The target is a MIP18 family-like domain-containing protein from Lactobacillales.

Target sequence: MRDDIKLNVRAKAISDQLVDQLETVYDTEIGLDIYNLGLIYEINLDADGHCKIITTFTEIACGCMDTVPNDIINALTQIDGINKVSVEVVWTPKWEVTRISRIGRAELGIAVR

Starting antibody Fv: VH: QITLKESGPTLVKPTQTLTLTCTFSGFSLTTSELIISWIRQPPGKALEWLASINGNDKKHYNPSLKSRLTVTKDTSKNQVVLTMTNMDPVDTATYYCARRYSTYFDYWGQGTLVTVSS VL: DIQMTQSPSSLSTSVGDRVTITCRASQDGDNWLAWYQQKPGKAPKLLIYDASTLQSGVASRFSGSGSGTDFTFTISSLQPEDVATYFCQQLDVVVVTFGQGTKLEIK

In silico complex, binder last:
Amino acid sequence: MRDDIKLNVRAKAISDQLVDQLETVYDTEIGLDIYNLGLIYEINLDADGHCKIITTFTEIACGCMDTVPNDIINALTQIDGINKVSVEVVWTPKWEVTRISRIGRAELGIAVR
Amino acid sequence: QITLKESGPTLVKPTQTLTLTCTFSGFSLTTSELIISWIRQPPGKALEWLASINGNDKKHYNPSLKSRLTVTKDTSKNQVVLTMTNMDPVDTATYYCARRYSTYFDYWGQGTLVTVSS
Amino acid sequence: DIQMTQSPSSLSTSVGDRVTITCRASQDGDNWLAWYQQKPGKAPKLLIYDASTLQSGVASRFSGSGSGTDFTFTISSLQPEDVATYFCQQLDVVVVTFGQGTKLEIK
């Protein structure tokens, strides 16, 4: 799990499954998955299996704000122990391009030197 | 030697569709880091990016013009094609084909002036 | 809506003088900023990329600096062949934006 995502203990315990599912959810305008794009700020899993995701979006105009929250819900409810997913969209702190992972930069064609 | 050359009509009537071809040599469009882009410059005005395509067929468009633009490639011919619909006199510009490496444009074609007039 | 504000729009100065041109981006873009020289009737020529890296074959009198939203391009000692228009360019994720240009002339 990326160091820039805030996790509680329960979410940390299933980090690999969370990453695998989040990498299936795309910002279709940019053409990169939301995990490597760095859109996820926080993941909190409670004792009842309720998972709360705090996410943001880039300022590039796109229709992905209409679809990405539902895509997150559909992806994460496939994980055993997650019964309900809620997604909160925030605009503070503002997303910065520095949040794009090394893998994400390579997929966008940004040379790593 | 890396070269790019724009070809297509130099005069287009309003409402018509412009089709421009970029033919390049000295490299192949095979990786995500090499991108062919279309950029225009109206006479005496700033450069304006239109569209980009890379070797993996990933495409991006200027959001303000996206509904009018299509970019495609033919890798076997070293060609990239731009289509721009519903041309208007304000679209009169020099159209450049340029290669982007990573974040910057390292090679440019000479440009072709397209005039949109009755 | 990414915008590049470049200043000055024109500049007239003497051979040997130091020239400074600035660009301000509306968005912080991880120093994915380049500078180009364009002579009349010609395509732009890349001078500097990633804010401060000199392109191969470009004279060392050209330099760039800055980070975040504020970037500076400098010619340390103006030469007659440097008469041109200079542009900045930013990549913001996948969107490319150019400054409006600075026309540089010699007195």

All structures and binding outcomes described here are computed predictions, not measurements.

## Step 1: H:Tyr101 and L:Val93

This step puts glutamate in place of H:Tyr101 and serine in place of L:Val93. (H: and L: mark the heavy and light chains, each numbered sequentially; target residues have no prefix.) The tyrosine rests on Ala111, the valine on Ile30, Ile60 and Trp95. Together the substitutions render the binder less sticky in the prediction. Glutamate finds no steady partner and serine only grazes the hydrophobic cluster, so either may cost useful packing.

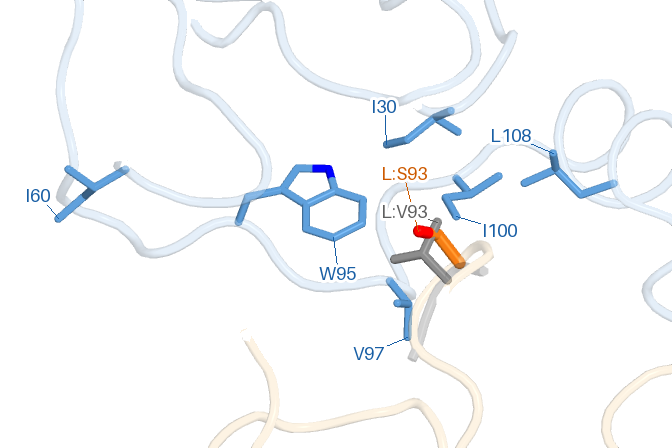
Serine in place of L:Val93 near Ile30, Ile60 and Trp95, with the old side chain gray, the new orange and target residues blue. Dashes in these pictures mark polar contacts in a single prediction; the discussion ignores those that don't recur across predictions.

## Step 2: H:Ser32 and L:Val93

Glycine goes in place of H:Ser32, which hydrogen-bonds to the Ala106 backbone, and threonine in place of L:Val93, against the same cluster. The pair is expected to leave a far weaker binder. No reliable complex emerges; losing a hydrogen-bonding side chain and placing a hydroxyl among nonpolar residues could both contribute.

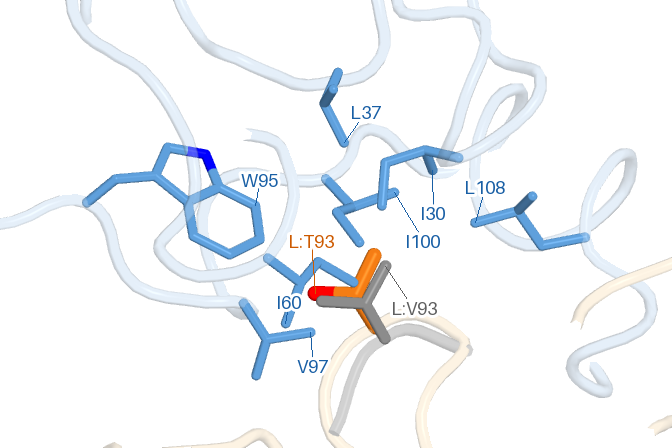
Threonine in place of L:Val93, with Ile30, Ile60 and Trp95.

## Step 3: L:Leu91

The substitution is tryptophan in place of L:Leu91, a CDR-L3 residue that just brushes Ile110. In the model, it appears to compromise binding. The ring packs against Ile110, and L:Asp30 and L:Trp32 reach Arg113, while L:Gln27 loses its hydrogen bond to Lys94. These contacts do not readily explain the decline.

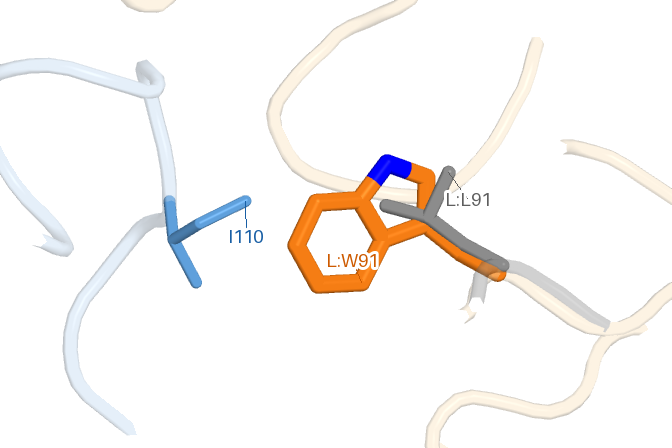
Tryptophan in place of L:Leu91, beside Ile110.

## Step 4: H:Glu33

Valine is tried in place of H:Glu33, which lies against Gly109 and Ala111 from CDR-H1. The computed effect on complex formation is negligible. Valine keeps the Ala111 contact and L:Val94 gains one with Leu108, suggesting that the charge is dispensable. The parent is retained.

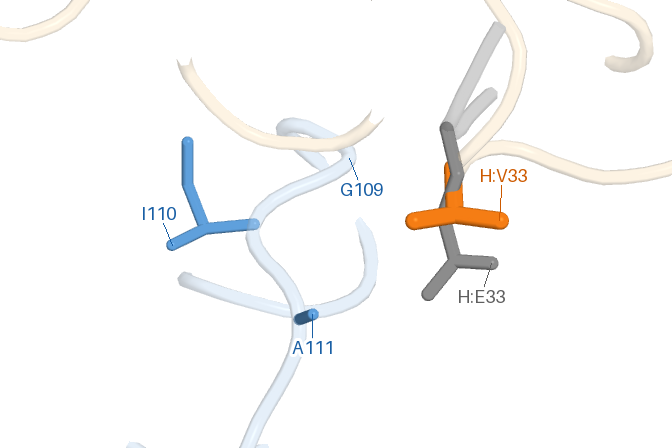
Valine in place of H:Glu33, with Gly109, Ile110 and Ala111.

## Step 5: L:Tyr49 and L:Val94

Isoleucine in place of L:Tyr49, a framework residue without steady target contact, accompanies glutamate in place of L:Val94, which skims Ile30, Ile60 and Leu108. The modelled binder becomes far less sticky and has no dependable binding geometry. A carboxylate probably suits those nonpolar neighbours poorly, although the framework change could also disturb the loops.

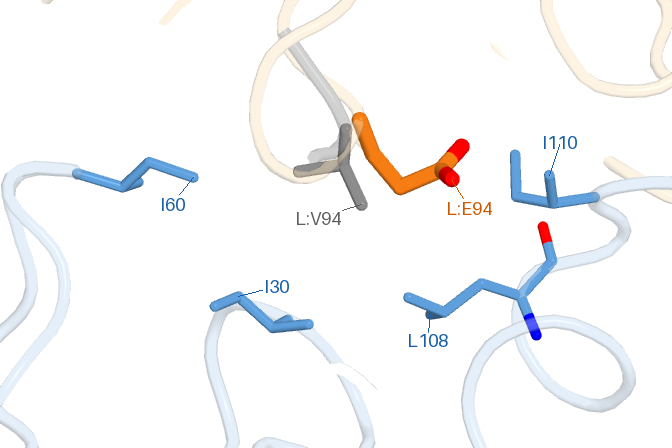
Glutamate in place of L:Val94, overlaid on the parent's pose, with Ile30, Ile60 and Leu108.

## Step 6: L:Val94

Leucine alone goes in place of L:Val94, at the edge of Ile30, Ile60 and Leu108. The swap is predicted to leave a weaker binder. Leucine settles against both isoleucines, but the bond from L:Gln27 to Lys94 disappears. The extra bulk may shift the light chain, though the contacts give no clear explanation.

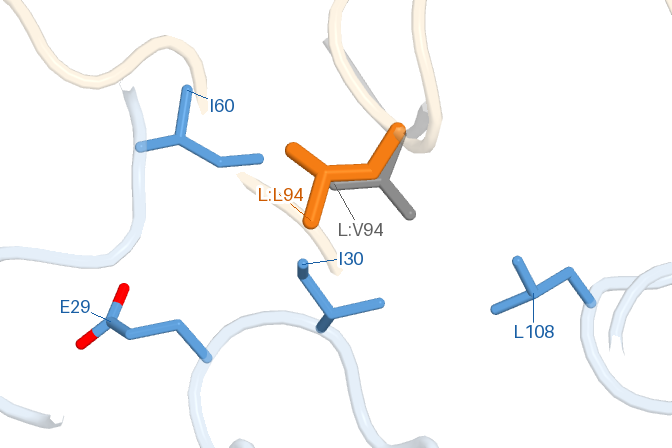
Leucine in place of L:Val94, with Ile30, Ile60 and Leu108.

## Step 7: H:Glu33

Methionine is introduced in place of H:Glu33, the neighbour of Gly109 and Ala111. It appears neutral in the model and is not kept. Methionine spans Gly109, Ile110 and Ala111, while H:Thr103 lets go of Ile110, so packing may simply be redistributed.

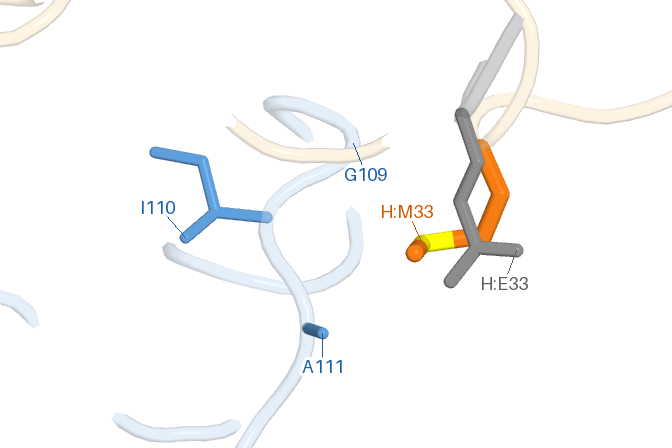
Methionine in place of H:Glu33, with Gly109, Ile110 and Ala111.

## Step 8: L:Asp92 and L:Val93

This step combines leucine in place of L:Asp92, which grazes Ile60, with tyrosine in place of L:Val93, which meets Ile30, Ile60 and Trp95. Predicted complex formation is about the same, and the starting design remains the parent. Both new residues reach Val97 and tyrosine retains the valine's partners, so the cluster seems to tolerate an aromatic ring.

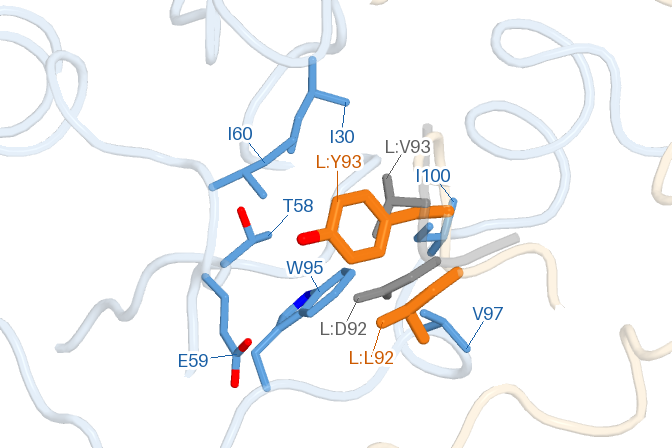
Leucine in place of L:Asp92 and tyrosine in place of L:Val93, with Ile30, Ile60, Trp95 and Val97.

## Step 9: H:Ser102

Valine goes in place of H:Ser102 in CDR-H3, which sits against Ala111 and hydrogen-bonds to its backbone. This renders the binder much less sticky in the prediction, with no trustworthy complex. Valine lacks the hydroxyl and adds a branch, so it probably forfeits the bond and may crowd the target backbone.

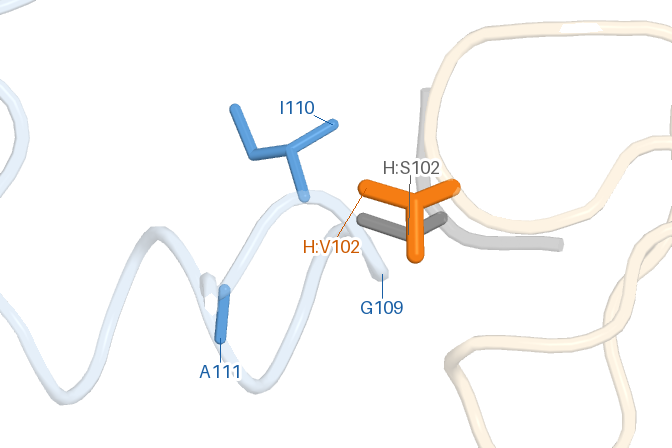
Valine in place of H:Ser102, with Gly109, Ile110 and Ala111.

## Step 10: H:Glu33 and L:Val93

Aspartate in place of H:Glu33, which contacts Gly109 and Ala111, is paired with isoleucine in place of L:Val93, which contacts Ile30, Ile60 and Trp95. The variant is expected to be a stronger binder and becomes the parent. Isoleucine adds Thr58 to the valine's partners, aspartate only brushes Gly109, and H:Arg100 gains a hydrogen bond to the Leu108 backbone. Fuller nonpolar packing is a plausible reason, but the two substitutions cannot be separated.

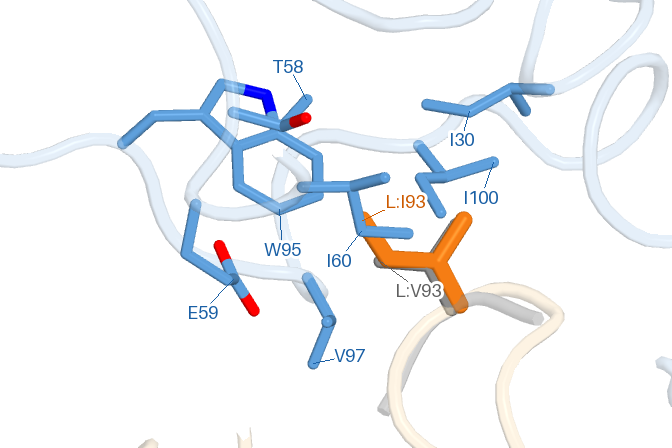
Isoleucine in place of L:Val93, with Ile30, Thr58, Ile60 and Trp95.

## Step 11: H:Asn54

The substitution is leucine in place of H:Asn54, a CDR-H2 residue in marginal contact with Glu107. In the model it appears to boost binding, and it is carried forward. Leucine rests on Leu108, H:Ile35 meets Gly109, and H:Asn56 and H:Lys58 engage Glu107, although H:Arg100 loses its backbone bond. The nonpolar contact probably helps seat the loop against this helix.

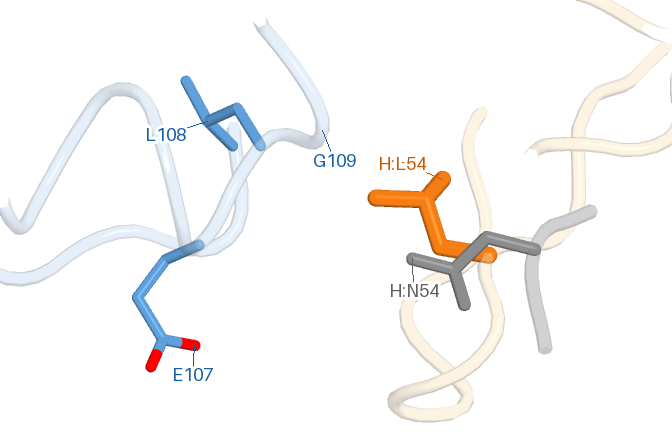
Leucine in place of H:Asn54, with Glu107, Leu108 and Gly109.

## Step 12: H:His60 and L:Ile93

Tyrosine goes in place of H:His60, which hydrogen-bonds to the Ile30 backbone, and arginine in place of L:Ile93, which lies among Ile30, Thr58, Ile60 and Trp95. The computed consequence for complex formation is a large loss. Tyrosine preserves the backbone bond, and arginine bonds to Thr58 and pairs with Glu59 but leaves Ile60. Salt bridges from H:Lys58 to Glu107 and from H:Lys66 to Glu29 vanish. Burying a charge may cost more than its new partners repay, though tyrosine could share the blame.

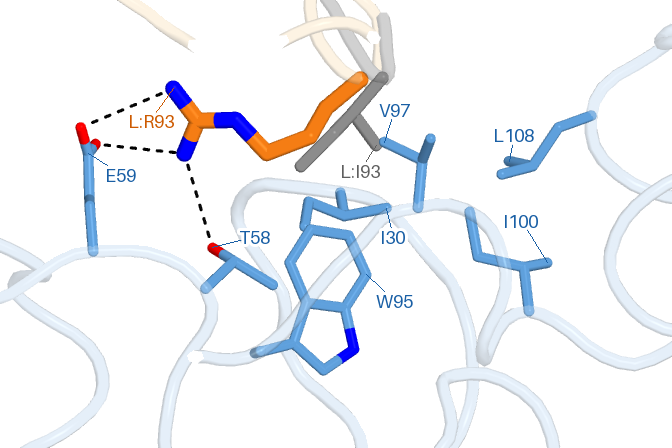
Arginine in place of L:Ile93, with Ile30, Thr58, Glu59 and Trp95.

## Step 13: L:Gly29

Histidine is tried in place of L:Gly29 in CDR-L1, which scarcely reaches Val97. The modelled binder is about as sticky as before, and the parent stands. Histidine hydrogen-bonds to Glu59, perhaps only replacing bonds to water.

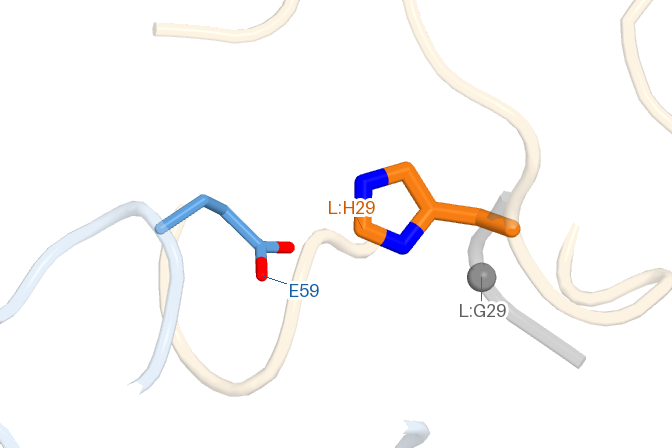
Histidine in place of L:Gly29, beside Glu59.

## Step 14: H:Tyr101 and L:Asp92

Glutamate in place of H:Tyr101, now only grazing Ala111, accompanies tyrosine in place of L:Asp92, now pressed against the like-charged Glu59. The swaps are predicted to give a stronger binder, and both are kept. The new tyrosine lies across Glu59, Ile60 and Val97, the glutamate has no steady contact, and H:Arg100 regains the Leu108 backbone. Relieved repulsion and broader packing are likely reasons, although neither substitution is tested alone.

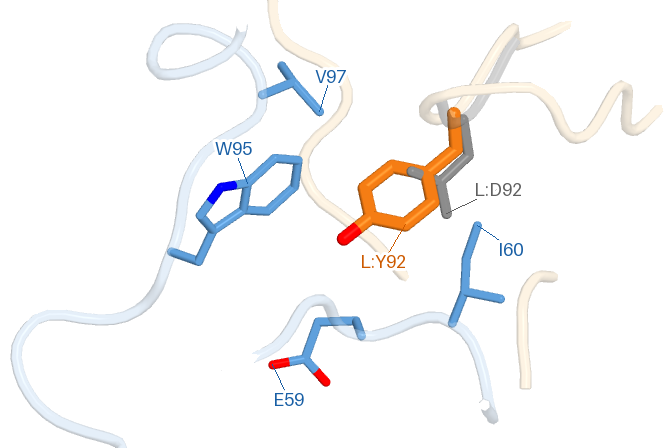
Tyrosine in place of L:Asp92, with Glu59, Ile60 and Val97.

## Step 15: L:Asp28

Glutamate goes in place of L:Asp28, which lightly touches Val97. The change appears neutral in the model and is not adopted. Glutamate remains just as peripheral, which may explain the result, even though L:Gln27 bonds to Lys94 and L:Asp30 pairs with Arg105.

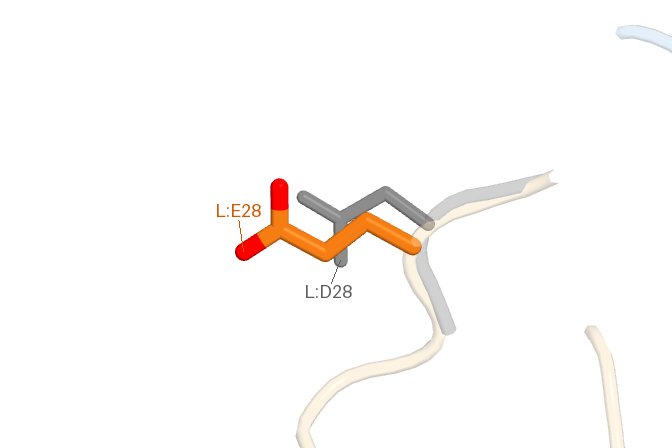
Glutamate in place of L:Asp28, with no target residue near enough to be drawn.

## What the predictions favor

The best design is that of step 14, with a confidently modelled interface and far better predicted binding than the start. It carries H:Asp33, H:Leu54, H:Glu101, L:Tyr92 and L:Ile93.

Its sequence: VH: QITLKESGPTLVKPTQTLTLTCTFSGFSLTTSDLIISWIRQPPGKALEWLASILGNDKKHYNPSLKSRLTVTKDTSKNQVVLTMTNMDPVDTATYYCARRESTYFDYWGQGTLVTVSS VL: DIQMTQSPSSLSTSVGDRVTITCRASQDGDNWLAWYQQKPGKAPKLLIYDASTLQSGVASRFSGSGSGTDFTFTISSLQPEDVATYFCQQLYIVVVTFGQGTKLEIK

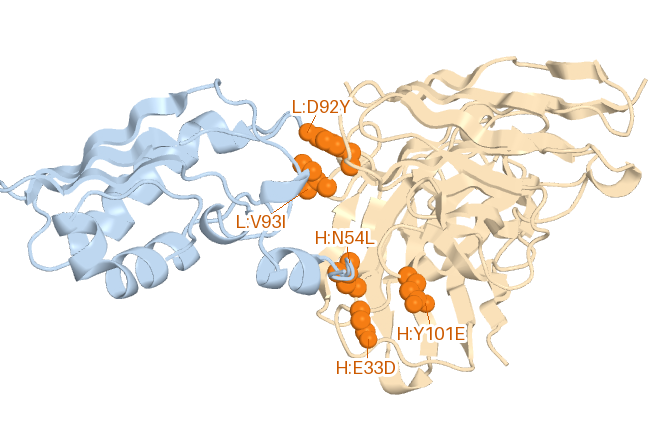
The whole final complex, with the target pale blue, the binder pale orange and side chains that differ from the start as orange spheres.

The predictions favor a largely nonpolar CDR-L3 against Ile30, Ile60, Trp95 and Val97: isoleucine at L:93, tyrosine at L:92, and compact valines at L:94 and L:95. On the heavy chain they favor leucine at H:54 against Leu108, the only gain traced to a single substitution. Polar residues surround this packing. H:Ser32, H:Asn56, H:Lys58, H:His60, H:Arg100 and H:Ser102 hydrogen-bond to the target backbone, while H:Lys58 and H:Lys66 pair with Glu107 and Glu29.

The predictions disfavor valine at H:102, tryptophan at L:91 and leucine at L:94. On the less certain evidence of paired substitutions, they also argue against glycine at H:32, small polar or charged residues at L:93, and acidic residues at L:92 or L:94. Positions H:33, L:28 and L:29 tolerate the replacements tried, and added contacts alone do not ensure better predicted binding.